Designing a nanobody against a bacterial nucleotidyltransferase domain

How do you cover a greasy patch while satisfying the backbone groups and charges around it? That is the problem at this site on a bacterial nucleotidyltransferase domain-containing protein, where a strand and neighboring helices present hydrophobic side chains among glutamates, arginines and a lysine.

Here is the target: MAVQERRGKTYPIRFTTEEALSRILPLLEQDRRIENAYLFGSRTRKTGHSADIDIAISTVQNFSWEDYYPLYGKLSKILHSDRIDLVWMNEADPILCFEIFKNGKILFYRDPDRLNDFELKYKKRYYDYVLYLNKRRRNREVGL

Here is the starting nanobody: EVQLVESGGGLVQAGGSLRLSCVASGINVEDSQLAWYRQPPGNERDWVATIVDEIKVYADSVKGRFTVSRDNAKNTLYLQMNSLEPEDTATYYCWDYNNKIWGQGTLVTVSS

Folding the sequences together gives this model.
């Protein structure tokens, strides 16, 4: 209850996109478990000043939710806001990952080969999901 | 064909400055997601700076000393490097995220 109530409070991000990124990227880069970082959402558009900031990360295999929540807390503290959407792409749904690859802005990555492998793997998850949905739709149309 | 060609590297004393250039062809730098990376001798490539639209971001090790920019008329990405340290010695590469293409690199050597 208390956590949900705190998440419902309005603590907008009062920094420009560049200021916000200058504050949070060092934390992300210094954490060697973070492989890639993207900006997505409304702040990728040229008109974009927003109460929120949307960041996506991909991580090494031994990163867990026990690591995620403290990381979110550090970002929230340094931005003085809980209006941060931190997507952990390794665990996110395929549609969101594909949207981030298509329309997001890459901020950094550690290794080009690992980045390419990650993106290929997660795009494949999206394409497999779309094929599943299309097969299910066709089956309903023909009474299967 | 997309190509990126870096230049401007050389030997410089610590505390000095260099400006690196990355001339692009086959893409428009204005619309591209471009970055600078560097590879110190015997080490992996490290991220240096990214420019996307109006957003410029830097690795902590270069923040305040390096500036990324572009000249859309010349289709060129720049890296202005000031207050160079021996630890900045590396081959510097520009990279285009959209096409997954590296340049050939330009060597920067910073002597003490």
């Amino acid at each position: 209850m208390a956590v949900q109530e705190r998440r419902g409070k309005t603590y907008p991000i009062r920094f420009t996109t560049e200021e916000a990124l200058s504050r949070i990227l060092p934390l992300l880069e210094q954490d060697r478990r973070i492989e890639n970082a993207y900006l997505f959402g409304s702040r990728t558009r040229k008109t974009g000043h927003s109460a929120d900031i949307d960041i996506a990360i991909s991580t090494v295999q031994n990163f867990s939710w026990e690591d995620y929540y403290p990381l979110y807390g550090k970002l929230s503290k340094i931005l003085h806001s809980d209006r941060i959407d931190l997507v952990w792409m390794n665990e996110a749904d395929p549609i969101l990952c594909f949207e981030i690859f298509k329309n997001g802005k890459i901020l950094f990555y550690r290794d080009p080969d690992r980045l390419n492998d990650f993106e290929l793997k997660y795009k494949k998850r999206y394409y497999d999901y779309v094929l599943y949905l299309n097969k299910r739709r066709r089956n309903r149309e023909v009474g299967l | 064909e997309v190509q990126l060609v870096e230049s401007g590297g050389g030997l410089v004393q610590a505390g000095g400055s260099l400006r690196l250039s990355c001339v692009a062809s086959g893409i428009n730098v204005e619309d591209s997601q471009l970055a600078w990376y560097r590879q110190p001798p015997g080490n992996e490539r490290d991220w240096v700076a990214t420019i996307v639209d109006e957003i410029k971001v830097y690795a902590d090790s270069v923040k305040g000393r390096f500036t990324v920019s572009r000249d859309n008329a010349k289709n060129t990405l720049y890296l202005q490097m000031n207050s160079l340290e021996p630890e900045d010695t590396a081959t510097y590469y520009c990279w285009d995220y959209n096409n997954k293409i590296w340049g050939q690199g330009t060597l920067v050597t910073v002597s003490s």

Numbering runs sequentially along each chain, without an antibody scheme. All structures and outcomes are computed, not measured, with each mutation's effect inferred from a predicted interface. Each step builds on the current lead, initially the starting nanobody.

Step 1. We begin with binder mutations p.Gln33Glu, p.Trp95Leu and p.Lys100Thr. In CDR1, Gln33 hydrogen-bonds to the backbone of target Ile106. In CDR3, Trp95 rests against target Tyr109, while Lys100 touches target Asn116 and pairs with Glu119. Predicted binding is greatly reduced. No reliable pose emerges, and any of the mutations could be responsible.

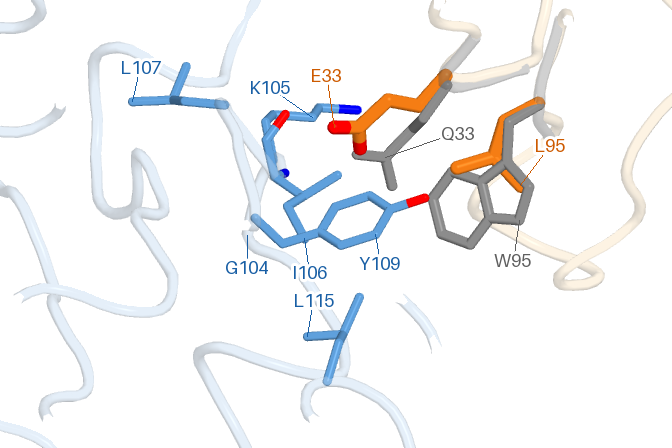
Mutations p.Gln33Glu and p.Trp95Leu are overlaid on the earlier pose, with old side chains gray, new ones orange and target residues, including Ile106 and Tyr109, blue. Dashes in these pictures mark polar contacts in a single prediction; only those that persist from model to model count as bonds in the text.

Step 2. Next, p.Gln33Asp alone replaces the amide bonded to target Ile106. This sharply reduces predicted binding, leaving the pose uncertain. Aspartate is shorter and lacks a side-chain hydrogen-bond donor, so it probably suits that backbone poorly.

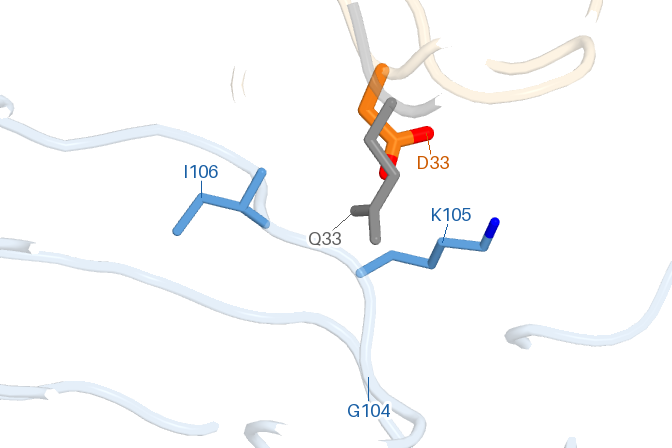
Here p.Gln33Asp appears beside target Gly104, Lys105 and Ile106.

Step 3. Now consider p.Ile55Leu, p.Tyr97Arg and p.Lys100Arg. CDR2's Ile55 grazes target Thr17, Leu21 and Leu39. CDR3's Tyr97 lies against target Ile106 and Leu115 and hydrogen-bonds to Glu119, the partner of binder Lys100. Predicted binding is much reduced. The new contacts are unclear, though a charge at 97 may sit badly among hydrophobic neighbors.

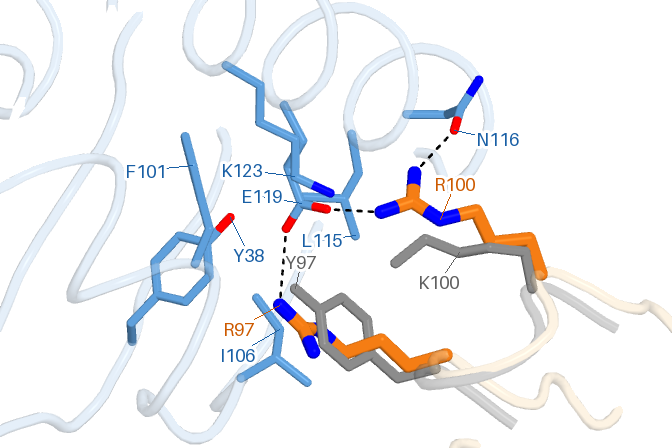
Target Ile106, Leu115 and Glu119 accompany p.Tyr97Arg and p.Lys100Arg.

Step 4. With p.Ala59Tyr, we enlarge a CDR2 residue that just brushes target Glu29. Predicted binding is reduced. There is no dependable pose to inspect, but the ring may lack room.

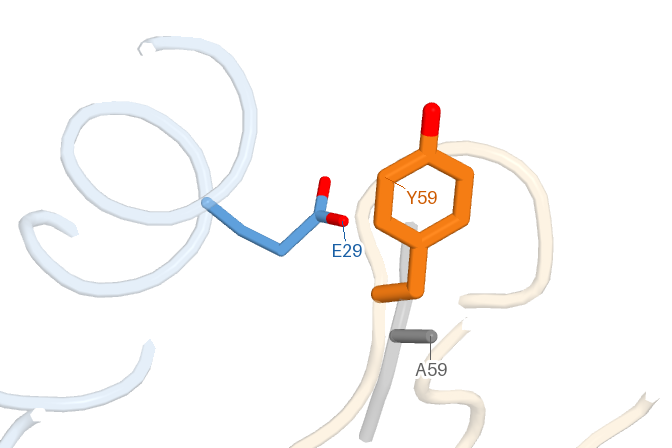
This view shows p.Ala59Tyr with target Glu29.

Step 5. This step combines p.Lys56Ser, p.Val57Leu and p.Lys100Arg. In CDR2, Lys56 skims target Glu18 and Val57 nestles against the target helix at Leu21 and Leu25; Lys100 meets target Asn116 and Glu119. The result is reduced predicted binding and an unsettled pose. Leucine might crowd the helix, although its effect is not isolated.

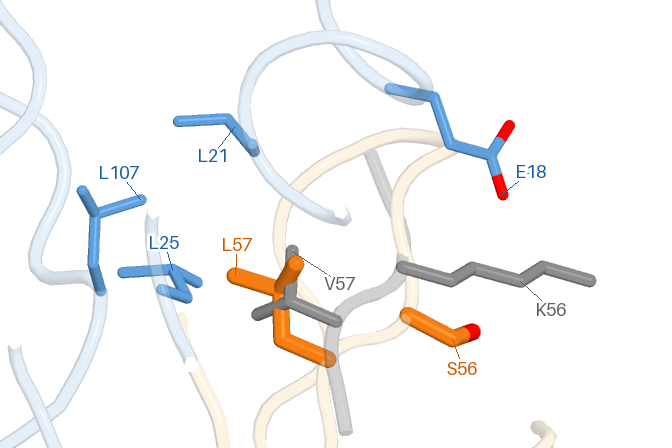
Mutations p.Val57Leu and p.Lys56Ser appear with target Glu18, Leu21 and Leu25.

Step 6. Take p.Asp53Glu, p.Tyr97Phe and p.Lys100Asn. CDR2's Asp53 forms a salt bridge with target Lys105, while Tyr97 and Lys100 both bond to target Glu119. Predicted binding is strongly reduced, and the complex cannot be placed reliably. Removing both hydroxyl and positive charge may leave Glu119 unsatisfied. The starting nanobody remains the current lead.

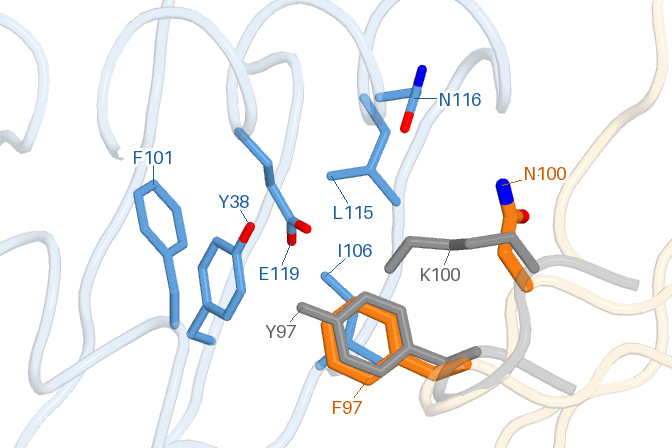
We see p.Tyr97Phe and p.Lys100Asn with target Ile106, Asn116 and Glu119.

Step 7. Next come p.Val29Leu, p.Val52Phe and p.Lys56Asn. CDR1's Val29 has no lasting target contact, CDR2's Val52 leans on target Lys105, and Lys56 grazes target Glu18. Predicted binding is improved, and all three carry forward. Phe52 reaches target Leu39 and Leu107 as well as Lys105, while contacts at 29 and 56 stay as they were. Extra hydrophobic burial may help, but we cannot separate the contributions.

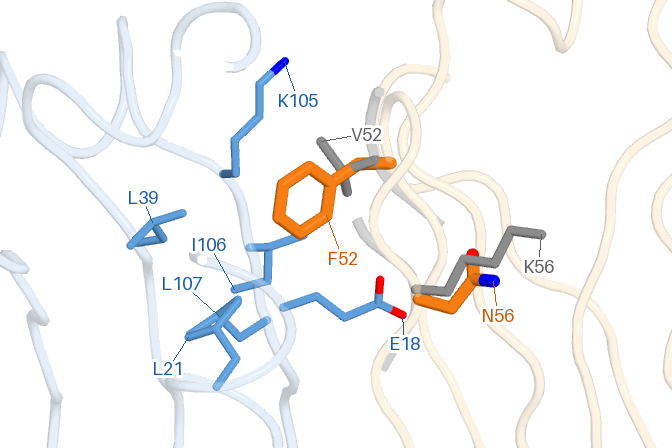
Target Glu18, Leu39, Lys105 and Leu107 are drawn with p.Val52Phe and p.Lys56Asn.

Step 8. Now we have p.Phe52Val, p.Tyr97Leu and p.Lys100Arg. Phe52 holds the contacts just described, Tyr97 touches target Ile106, Tyr109 and Leu115, and both Tyr97 and Lys100 bond to target Glu119. Predicted binding is greatly improved, making this the current lead. Val52 keeps target Lys105 and Leu107. Leu97 fits against target Ile106 and Tyr109, with a backbone hydrogen bond to the latter. Arg100 lies along target Leu115, hydrogen-bonds to Asn116 and pairs with Glu119. Leucine plausibly settles closer to the strand while arginine's broad charged group serves the polar rim. Arginine also appeared in steps 3 and 5, so it guarantees nothing alone.

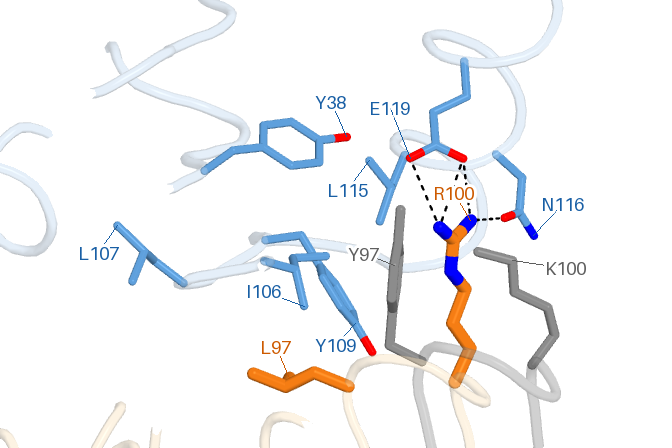
Here p.Tyr97Leu and p.Lys100Arg appear with target Ile106, Tyr109, Leu115, Asn116 and Glu119.

Step 9. The mutation p.Tyr58Phe removes a hydroxyl from a CDR2 residue that scarcely reaches target Pro26. Predicted binding is essentially unchanged, so tyrosine stays. Phe58 is equally peripheral, which probably explains the tolerance, although binder Tyr37 and Thr50 gain hydrogen bonds to the target strand's backbone.

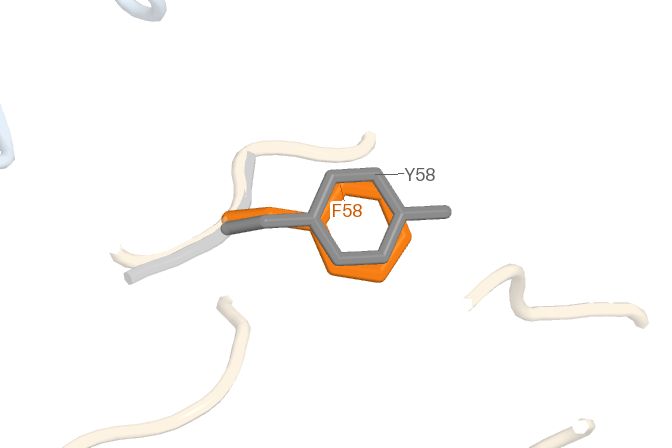
This close-up shows p.Tyr58Phe, with no target residue near enough to draw.

Step 10. With p.Gln33Ile, we replace the glutamine now resting against target Lys105. Predicted binding is severely reduced, and no convincing pose results. A branched hydrocarbon may be a poor substitute for a flexible, polar side chain here.

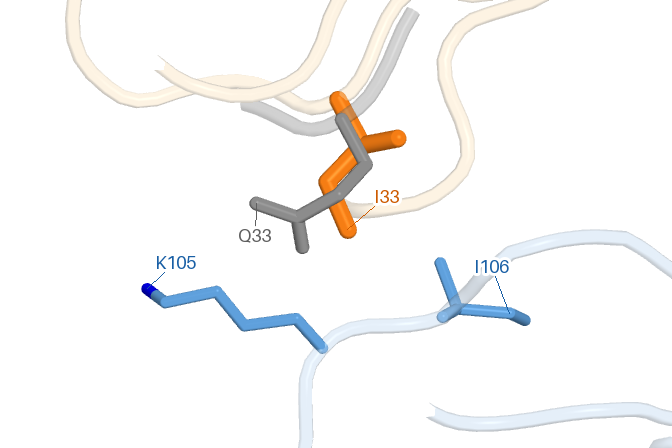
Overlaid on the earlier pose, p.Gln33Ile appears beside target Lys105 and Ile106.

Step 11. What about p.Gln33Glu alone, at that same contact with target Lys105? Predicted binding is greatly reduced. Glu33 does form a salt bridge with the lysine, while binder Asp60 loses its hydrogen bond to target Gln30. The ion pair probably fails to repay the cost of stripping water from a charge beside the strand.

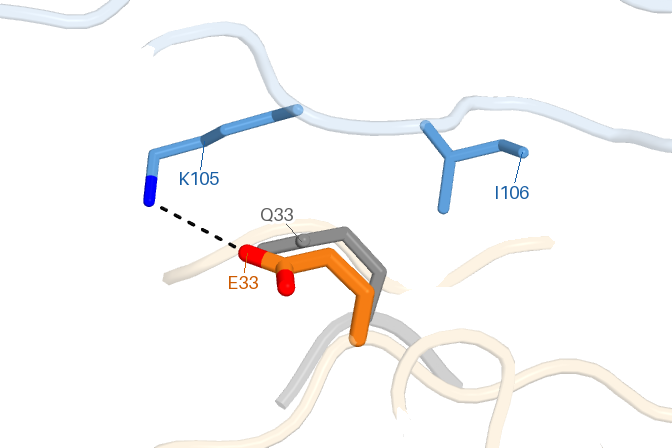
Target Lys105 and Ile106 are shown with p.Gln33Glu.

Step 12. In CDR2 we have p.Thr50Leu, p.Asp53Asn and p.Ile55Leu. Thr50 brushes target Leu107, Asp53 pairs with target Lys105, and Ile55 now covers target Thr17, Glu18 and Leu21. Together they sharply reduce predicted binding. Leu50 gains packing against Leu107, but Asn53 loses the salt bridge, Leu55 loses Leu21, and binder Val57 leaves target Leu25. Such losses seem to outweigh new hydrogen bonds elsewhere.

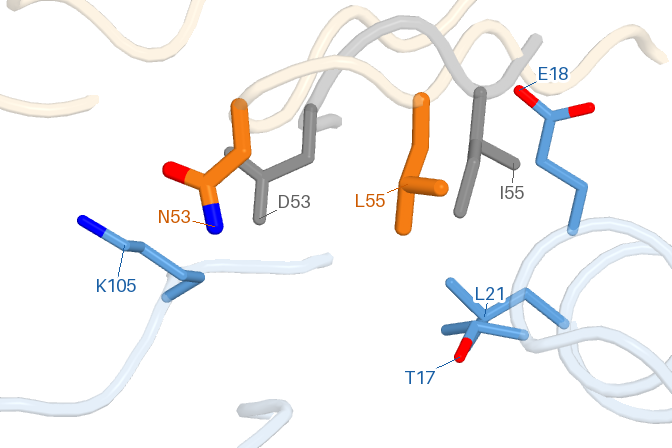
Mutations p.Ile55Leu and p.Asp53Asn appear with target Thr17, Glu18, Leu21 and Lys105.

Step 13. Next, p.Asn56Lys restores lysine where asparagine lightly touches target Ser22. Predicted binding is improved, and the current lead takes the mutation. Lys56 only skims target Glu18 and Ser22. In the framework, Tyr37 gains a hydrogen bond to target Glu29 and Arg45 to the backbone of target Arg110, while Asp60 loses its bond to target Gln30. Attraction to Glu18 may contribute, but the local contacts explain little.

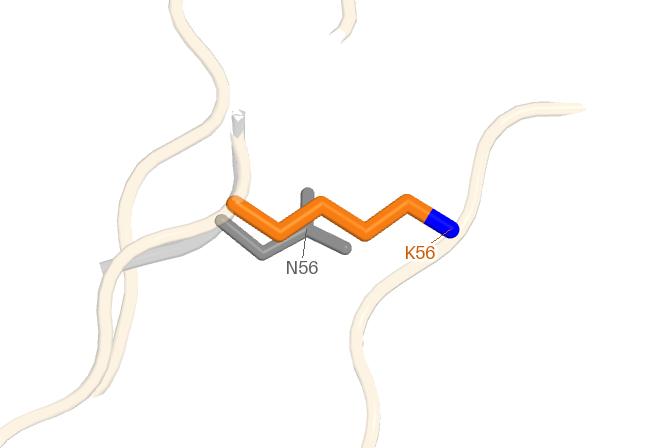
Here is p.Asn56Lys, with no target residue close enough to include.

Step 14. Consider p.Ile55His, p.Val57Thr and p.Arg100Lys. Ile55 and Val57 cover the target helix around Leu21, and Arg100 engages target Leu115, Asn116 and Glu119. We find predicted binding much reduced, with no trustworthy pose. Polar replacements probably suit the helix's leucines poorly, and lysine may not reproduce arginine's contacts.

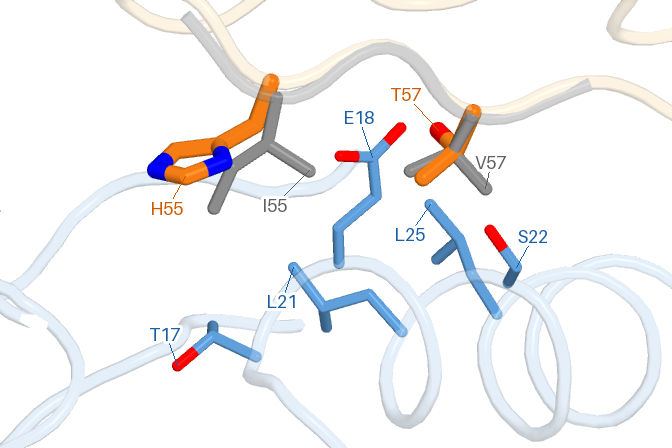
The earlier pose carries overlays of p.Ile55His and p.Val57Thr near target Thr17, Leu21 and Leu25.

Step 15. The mutation p.Gln33Val shortens a side chain lying against target Lys105 and Ile106. Predicted binding is strongly reduced, and the placement is uncertain. Given the results with aspartate, glutamate and isoleucine, this position seems to need reach and polarity without charge.

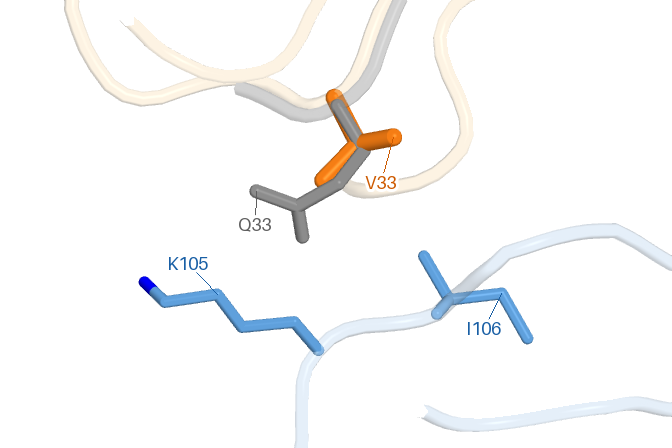
We see p.Gln33Val on the earlier pose, with target Lys105 and Ile106.

Step 16. Here p.Gln33Ile joins p.Thr50Asn and p.Arg100Lys. Gln33 contacts target Lys105 and Ile106, Thr50 grazes target Leu25 and Leu107, and Arg100 meets the target helix bearing Glu119. Predicted binding is greatly reduced, leaving the contacts unresolved. Ile33 could suffice to explain this, given step 10.

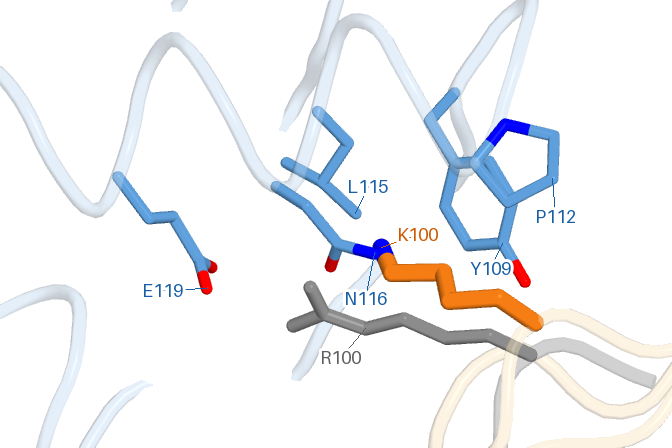
Laid onto the earlier pose, p.Arg100Lys appears with target Leu115, Asn116 and Glu119.

Step 17. With p.Thr50Pro, only the threonine brushing target Leu25 and Leu107 changes. This severely reduces predicted binding, and no clear pose emerges. Such light contacts hardly explain the loss; proline, rigid and lacking a backbone NH, may distort the nanobody itself.

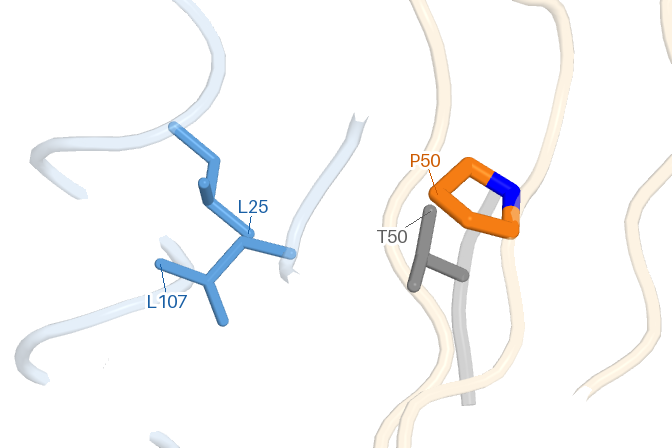
Target Leu25 and Leu107 accompany p.Thr50Pro.

The best design overall comes from step 13, with predicted binding greatly improved over the start and a confidently modelled interface. It retains p.Val29Leu, p.Tyr97Leu and p.Lys100Arg, none of them tested alone.

Its sequence is: EVQLVESGGGLVQAGGSLRLSCVASGINLEDSQLAWYRQPPGNERDWVATIVDEIKVYADSVKGRFTVSRDNAKNTLYLQMNSLEPEDTATYYCWDLNNRIWGQGTLVTVSS

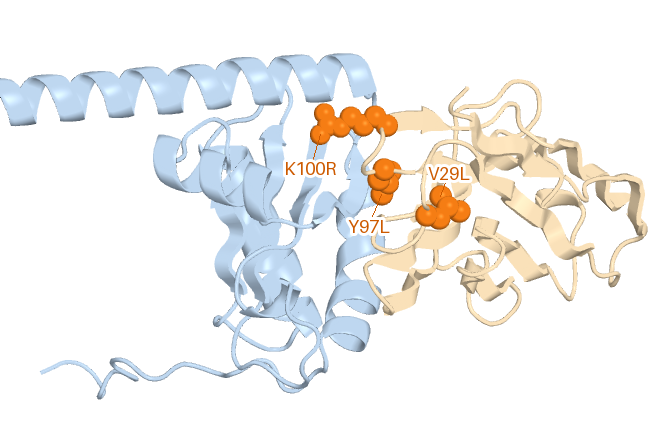
The final complex shows the target in pale blue, the binder in pale orange and side chains differing from the start as orange spheres.

So what does this target want? Along its strand, the predictions favor a binder with neutral glutamine at 33, aspartate at 53 for target Lys105, and tryptophan at 95 and leucine at 97 against target Tyr109. On the helices, they favor hydrophobic Ile55 and Val57 over target Leu21, lysine at 56 near target Glu18 and, alongside Leu97, arginine at 100 for target Asn116 and Glu119. The binder's framework Tyr37, Glu44, Arg45, Trp47 and Trp102 also make contacts, though none is varied.

The predictions argue against acidic or branched hydrophobic residues at binder position 33, proline at 50, tyrosine at 59 and, more tentatively, polar residues at 55 and 57 or a charge at 97.